# What Does This Target Ask of a Binder? S23 Ribosomal Protein

Our target is the S23 ribosomal protein from Gammaproteobacteria, possibly one domain of it. Our binder is a 65-residue miniprotein built from three helices. Helix 1 is long and rich in arginine, helix 2 is short, and helix 3 follows a second loop.

Target sequence: MREQQGIEAEKMHKQVAVEFECAEVWIRATQLSTDIYLELIDCQDFDFWDQITQIGHAIASSIAEGRARTAFNDCADHLVSARKACRELLRQIETGQKIEHIEPSIGDQWISETRQITAMLTALVTALLTARNNALQPA

Starting binder sequence: MSRRERRRAELRRRKARTERFVARLRAIYERQPDLLANDPEFAETTRSNLARVQEAIDELDALLR

In silico complex, binder last:
């Protein structure tokens, strides 16, 4: 039985899949951040605009930082930070709808995308922690 | 300060904010060189996003002339 070779091949396959999914979630987060920025470029509430665009940037930046890490815990920590920023973004979008800075239908689209990104980040964190636990169990 | 001067000051602030956003986006992009080299969809999405924000800067410049 080639247990060591099979375990290393599975770890390598999972690491490649996680890097690919990080790229996909990064693309979507960057697109969302850009869409929010451009839609609200004329917003008269400069503090709201600055806050929501910084949160959008933080999502994309945290994903990029996590992707650059080689340690499972470091990568997962950055993706958890990105997920936290997604939750803050949801709150800011809902506030923007309520105070009429964000058109309701556009805000609903952004909420849906943010929730999908959150789900992708949750799956990636779970995959990273599973891969870490497998790496700690050699047989 | 005139109404025109207030409008121009607002446009300059929006331009400065837009320029900071481009710088932040480029910094994120520059930390992903393997995706640029090996993933055409990533490279095109990044180029498209930067072009859209630059277009907003160009529009603000036109209004400030």
């Amino acid at each position: 039985m080639r247990e060591q070779q099979g375990i290393e091949a599975e770890k390598m396959h999972k690491q490649v899949a996680v890097e690919f999914e990080c790229a996909e979630v990064w693309i979507r987060a960057t697109q969302l951040s850009t869409d929010i920025y451009l839609e609200l470029i004329d917003c008269q509430d400069f503090d709201f605009w600055d806050q929501i665009t910084q949160i959008g940037h933080a999502i994309a930046s945290s994903i990029a930082e996590g992707r650059a890490r080689t340690a499972f815990n470091d990568c997962a920590d950055h993706l958890v930070s990105a997920r936290k920023a997604c939750r803050e973004l949801l709150r800011q979008i809902e506030t923007g709808q309520k105070i009429e800075h964000i058109e309701p239908s556009i805000g609903d689209q952004w909420i849906s995308e943010t929730r999908q990104i959150t789900a992708m980040l949750t799956a990636l964190v779970t995959a990273l922690l599973t891969a870490r636990n497998n790496a700690l169990q050699p047989a | 300060m005139s109404r025109r001067e207030r409008r121009r000051a607002e446009l300059r602030r929006r331009k400065a904010r837009t320029e900071r956003f481009v710088a932040r986006l480029r910094a994120i992009y520059e930390r992903q060189p393997d995706l640029l080299a090996n993933d055409p969809e990533f490279a095109e999405t990044t180029r498209s996003n930067l072009a859209r924000v630059q277009e907003a800067i160009d529009e603000l410049d036109a209004l400030l002339r």

How does the starting design sit on the target? The model gives no placement we can trust, so we cannot yet say which residues touch. Every structure and every verdict on binding here is computed; nothing has been tested at the bench.

Each variant is compared with the working design, the best one so far. Try to answer each question before reading on.

## Methionine in place of Phe42

Phe42 sits in helix 3 of the binder. With no trustworthy pose, its partners are unknown. The substitution trades a rigid aromatic ring for a flexible, still greasy chain. Which is predicted to bind more strongly, the variant or the working design?

Prediction: neither; they look equivalent. The variant has no reliable pose either, so the contacts cannot tell us why. Phe42 stays in the working design.

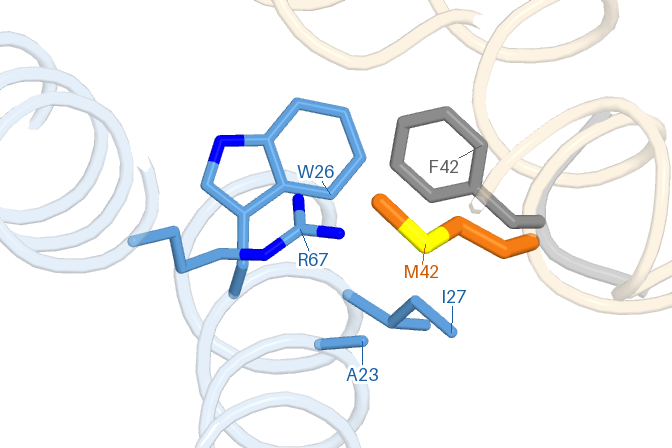
Methionine in place of Phe42 (old side chain gray, new one orange), with the target's Ala23, Trp26, Ile27 and Arg67 in blue. Only one of the repeated predictions is pictured each time, with dashes for its possible hydrogen bonds; the discussion ignores those that don't recur across predictions.

## Asparagine in place of Arg52

Arg52 also lies in helix 3, again with no contacts we can assign. Asparagine is shorter and carries no charge. How does this substitution alter the predicted interaction?

Prediction: the interaction is diminished. There is still no dependable pose, so the structure offers no explanation, though losing a positive charge may matter. Arg52 stays.

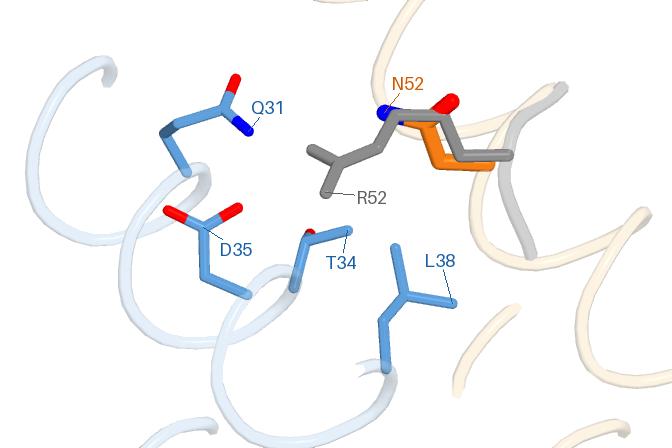
Asparagine in place of Arg52, with the target's Gln31, Thr34, Asp35 and Leu38.

## Leucine in place of Ile28, methionine in place of Phe42

Now two substitutions come together. Ile28 is in helix 1 and Phe42 in helix 3, and neither has a known partner. Does the variant hold onto the target as well as before?

Prediction: yes, and far better. A confident pose appears. Leu28 rests against the target's Trp26 and Ala60, while Met42 lies against Ala23 and Ile27. Perhaps these flexible greasy chains suit a greasy surface, but the pair cannot be credited separately. Both carry forward.

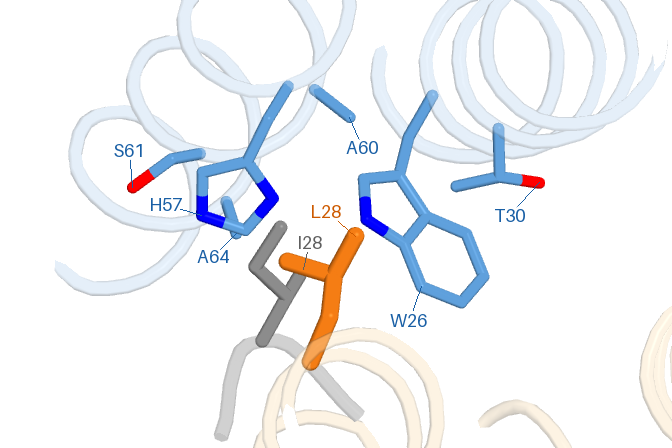
Leucine in place of Ile28, with the target's Trp26, Thr30, His57, Ala60, Ser61 and Ala64.

## Glutamine in place of Arg14, methionine in place of Leu25

Both positions are in helix 1. Arg14 lies against the target's Ile41 and Asp42 and forms a salt bridge with Asp42. Leu25 only grazes Thr34. Which is predicted to bind more strongly, the variant or the working design?

Prediction: the working design, by a wide margin. The variant loses its reliable pose, so no new contacts can be read. Glutamine cannot form a salt bridge with Asp42, which may contribute, but the two substitutions are not separated. Arg14 and Leu25 stay.

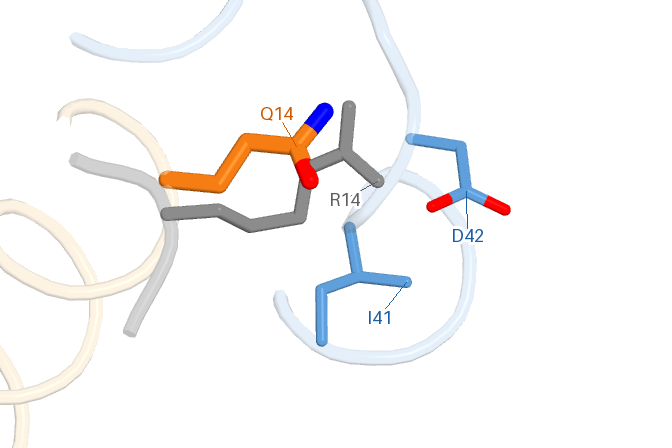
Glutamine in place of Arg14, with the target's Ile41 and Asp42.

## Serine in place of Asn49

Asn49, in helix 3, hydrogen-bonds to the target's Gln31 and rests against Thr34. Serine is polar too, but smaller. How does the substitution alter the predicted interaction?

Prediction: the interaction is greatly diminished, and the trustworthy pose disappears. Serine's shorter side chain probably cannot replace what asparagine does here. Asn49 stays.

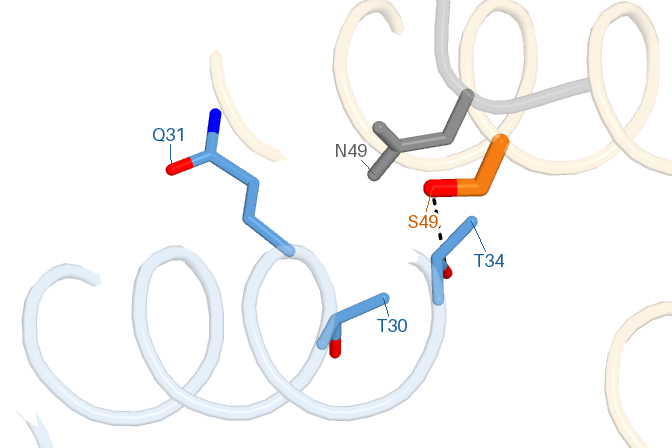
Serine in place of Asn49, with the target's Thr30, Gln31 and Thr34.

## Asparagine in place of Arg31

Arg31, near the end of helix 1, forms a salt bridge with the target's Glu65. Asparagine is neutral and much shorter. Does the variant still hold on as well as before?

Prediction: yes, just as well. Asn31 keeps no lasting contact with the target, which suggests that the salt bridge adds little overall. The working design keeps Arg31.

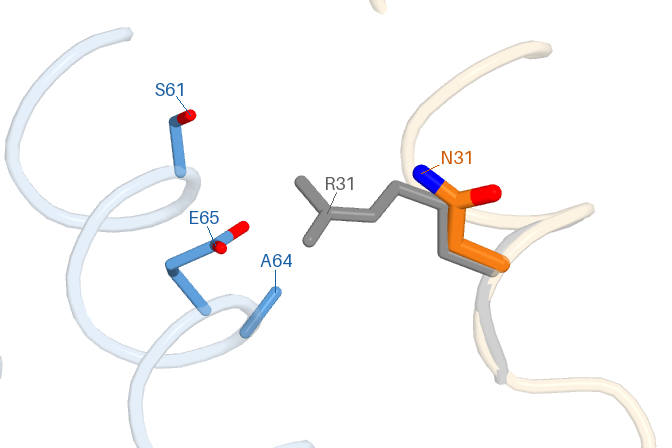
Asparagine in place of Arg31, with the target's Ser61, Ala64 and Glu65.

## Glutamine in place of Arg31

The same position, and the same salt bridge with Glu65 at stake. Glutamine is neutral like asparagine, but one carbon longer. Which is predicted to bind more strongly this time?

Prediction: the variant. Gln31 lightly touches the target's Ala64 and Glu65. Elsewhere Leu35 now rests against Arg67, while a backbone hydrogen bond from Arg17 to Tyr37 is lost. Glutamine's extra length may let it keep a touch that asparagine cannot. Gln31 carries forward.

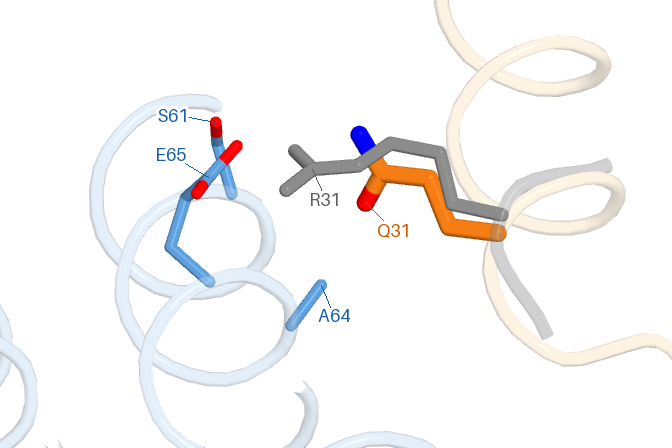
Glutamine in place of Arg31, with the target's Ser61, Ala64 and Glu65.

## Tyrosine in place of Arg17, methionine in place of Arg24

Two helix 1 arginines change at once. Arg17 lies against the target's Phe46 and Trp49. Arg24 hydrogen-bonds to Gln54 and rests against His57. How do the substitutions alter the predicted interaction?

Prediction: the interaction is greatly diminished. Tyr17 now meets Asp50, with a hydrogen bond, and Met24 keeps only His57. Nearby, Arg14 gives up its salt bridge with Asp42 and moves to Trp49. The loss of positive charge beside an acidic surface may hurt, though the pair leaves the blame unassigned. Both arginines stay.

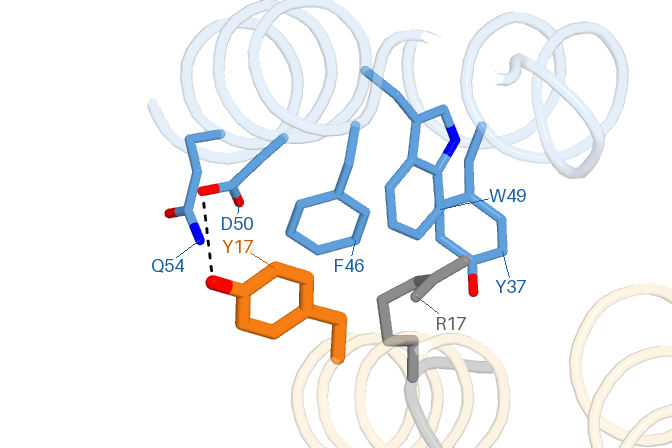
Tyrosine in place of Arg17, with the target's Tyr37, Phe46, Trp49, Asp50 and Gln54.

## Isoleucine in place of Leu28, isoleucine in place of Val53

Leu28 in helix 1 nestles against the target's His57, Ala60 and Ser61. Val53 in helix 3 touches Leu38. All the side chains involved are greasy, so does the variant hold on as well as before?

Prediction: no, it holds on far less well. Ile28 now meets Ser61 and Ala64, and Ile53 meets Thr34 in place of Leu38. Isoleucine has leucine's size but branches differently, so shape may matter at position 28; the double change cannot prove it. Leu28 and Val53 stay.

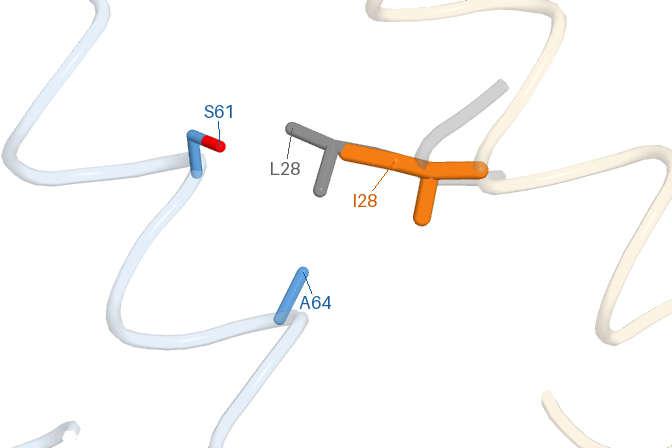
Isoleucine in place of Leu28, the old binder laid onto the new pose, with the target's Ser61 and Ala64.

## Lysine in place of Leu25

Leu25, in helix 1, brushes the target's Thr30 and Thr34. Lysine brings a long chain with a positive charge. Which is predicted to bind more strongly, the variant or the working design?

Prediction: the working design, by far, even though Lys25 gains hydrogen bonds to the target's Ser33 and Thr34. Arg14 loses Ile41 and Phe21 loses Thr34. Lysine's charge finds no acidic partner among its contacts, which may make it a poor exchange for leucine. Leu25 stays.

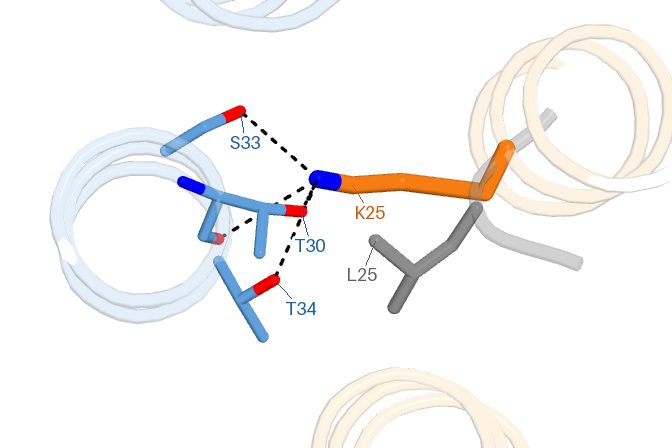
Lysine in place of Leu25, with the target's Thr30, Ser33 and Thr34.

## Lysine in place of Arg24

Arg24 hydrogen-bonds to the target's Gln54 and lies against His57. Lysine keeps the positive charge on a slimmer end group. How does this substitution alter the predicted interaction?

Prediction: the interaction is enhanced. Lys24 keeps His57 but loses the bond to Gln54, so its own contacts do not explain the gain. Elsewhere, Arg17's backbone hydrogen-bonds to Tyr37, Tyr29 hydrogen-bonds to Thr30, and Asn49 rests against Gln31. Lys24 carries forward.

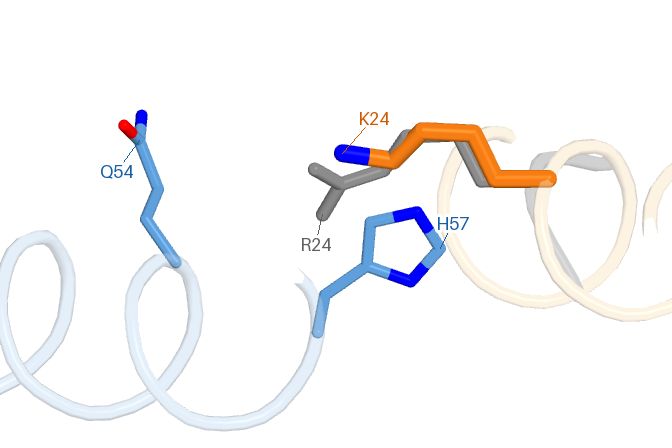
Lysine in place of Arg24, with the target's Gln54 and His57.

## Lysine in place of Arg17, methionine in place of Gln32

Arg17 lies against the target's Trp49, and its backbone hydrogen-bonds to Tyr37. Gln32, in the loop after helix 1, rests against Trp26 and hydrogen-bonds to Arg67. Does the double variant hold on as well as before?

Prediction: yes, and even better. Lys17 forms a salt bridge with Asp50, hydrogen-bonds to Thr53, and lies against Tyr37, Phe46 and Trp49. Met32 touches Trp26, Ala64 and Arg67. Arg14 gives up Asp42 but hydrogen-bonds to the backbone of Cys43. A charge pair and a greasier loop may both help; their shares are unknown. Both carry forward.

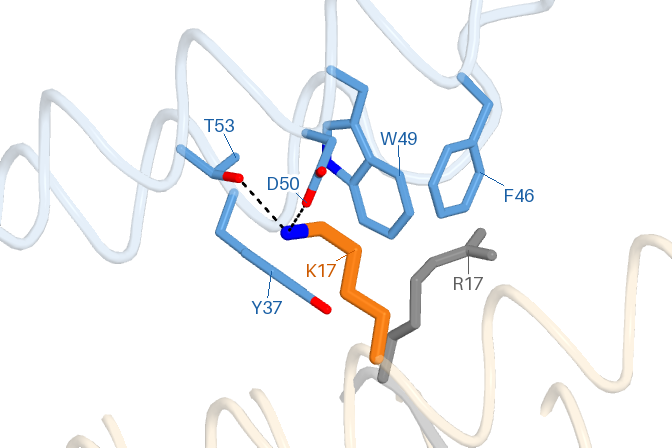
Lysine in place of Arg17, with the target's Tyr37, Phe46, Trp49, Asp50 and Thr53.

## Arginine in place of Lys24, phenylalanine in place of Met42

Both substitutions restore starting residues. Lys24 lies against the target's His57, and Met42 against Ala23, Trp26 and Ile27. Which is predicted to bind more strongly, the variant or the working design?

Prediction: the working design, by a wide margin. Arg24 still meets His57, but Phe42 no longer reaches Ala23. Arg14 loses Phe46 and Trp49, and Lys17 its bond to Thr53. Which substitution is responsible? This variant alone cannot say. Lys24 and Met42 stay.

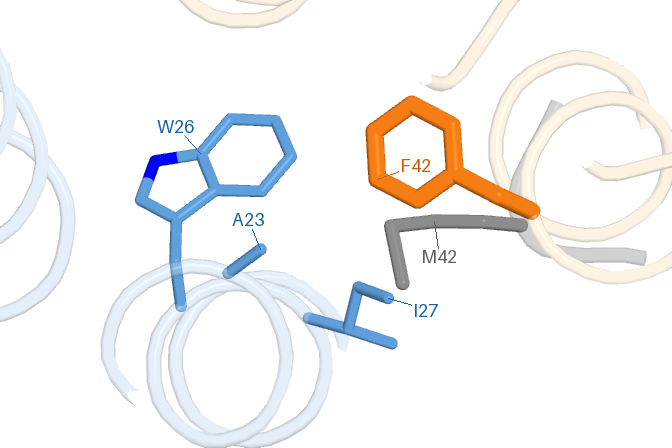
Phenylalanine in place of Met42, made alongside arginine in place of Lys24, with the target's Ala23, Trp26 and Ile27.

## Phenylalanine in place of Met42

So we ask about one alone. Met42 touches the target's Ala23, Trp26 and Ile27, and Lys24 is left untouched. How does the substitution alter the predicted interaction?

Prediction: the interaction is greatly diminished. Phe42 keeps Trp26 and Ile27 but loses Ala23, while Leu35 loses Arg67 and Leu36 loses Trp26. The rigid ring probably fits this spot less well than methionine's flexible chain. This substitution is harmful by itself, so the effect of Arg24 in the previous pair remains open. Met42 stays.

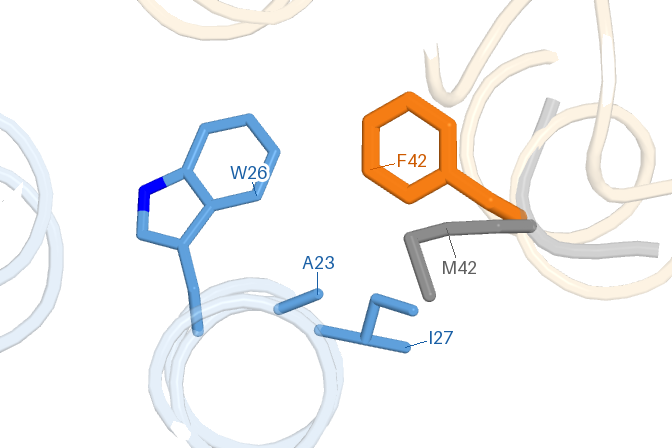
Phenylalanine in place of Met42, made alone, with the target's Ala23, Trp26 and Ile27.

## Isoleucine in place of Thr45

Thr45, in helix 3, rests against the target's Ile27. Isoleucine is greasier and slightly larger. Does the variant still hold on as well as before?

Prediction: yes, just as well. Ile45 touches the same Ile27, so the added grease appears to gain nothing new. Thr45 stays.

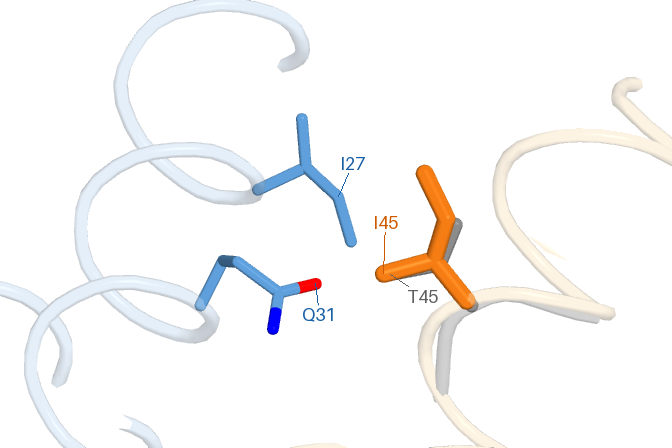
Isoleucine in place of Thr45, with the target's Ile27 and Gln31.

## Proline in place of Lys24

Lys24 lies against the target's His57, in the middle of helix 1. Proline is compact, uncharged and poorly suited to the interior of a helix. Which is predicted to bind more strongly, the variant or the working design?

Prediction: the working design, by far. Pro24 only skims His57. Lys17 loses Tyr37 and Thr53, and Thr18's backbone loses its hydrogen bond to Tyr37. A disturbed helix would fit these losses. Lys24 stays.

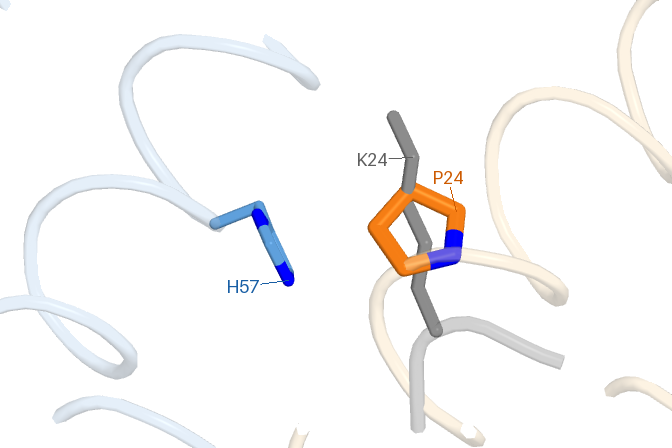
Proline in place of Lys24, with the target's His57.

## Tyrosine in place of Arg13

Arg13, early in helix 1, rests against the target's Phe46 and forms a salt bridge with Asp47. Tyrosine offers a ring and a hydroxyl but no positive charge. How does the substitution alter the predicted interaction?

Prediction: it leaves the interaction unaltered. Tyr13 keeps Phe46 and gains a hydrogen bond to Asp50, which may offset the lost salt bridge. Arg13 stays.

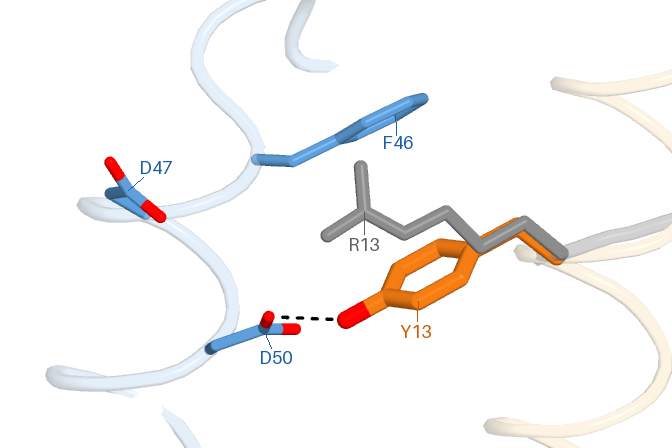
Tyrosine in place of Arg13, with the target's Phe46, Asp47 and Asp50.

## The final design

The best design is the one carrying Lys17, Lys24, Leu28, Gln31, Met32 and Met42. It is predicted to bind far better than the start, through a confidently modelled interface.

Final binder sequence: MSRRERRRAELRRRKAKTERFVAKLRALYEQMPDLLANDPEMAETTRSNLARVQEAIDELDALLR

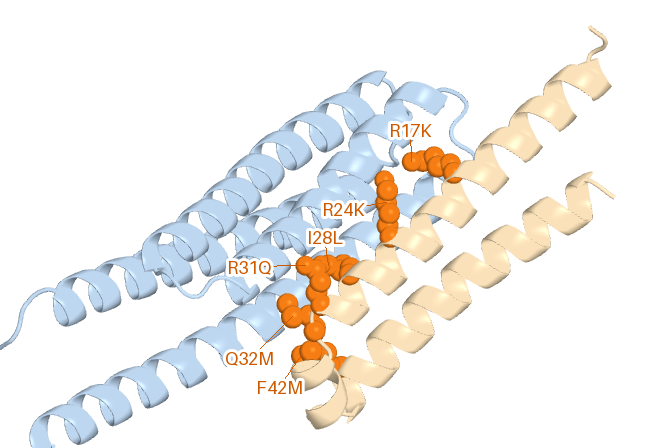
The whole final complex, target pale blue and binder pale orange, with the side chains that differ from the start as orange spheres.

## What this target wants from a binder

The predictions favor a long helix 1 that presents positive charge at one end and greasy side chains farther along. Near the target's Phe46, Trp49 and Asp50, lysine at position 17 looks well suited, though it arrived together with Met32. Arg14 appears worth keeping, but its only test was paired. Position 13 accepts either arginine or tyrosine.

At position 24, lysine is favored over arginine, and proline is best avoided. Leu25 should stay greasy rather than become lysine. Leucine is the likely choice at 28, though every test there was paired.

Around the target's Ala23, Trp26 and Ile27, methionine at 42 is strongly favored over phenylalanine once the pose is settled; in the starting design the two looked equal. Met32 adds another flexible, greasy contact to Trp26. At position 31, glutamine is preferred, and the salt bridge to Glu65 seems dispensable.

In helix 3, keep Asn49, whose hydrogen bond to Gln31 serine does not replace. Keep Arg52 as well: it pairs with the target's Asp35 in the final model, although its one test came before any reliable pose existed. Position 45 tolerates threonine or isoleucine.

The broader lesson is to match charge to the acidic patch and flexible, greasy chains to the tryptophan surface, and not to count contacts alone: Lys25 gains hydrogen bonds, yet is predicted to bind far less well.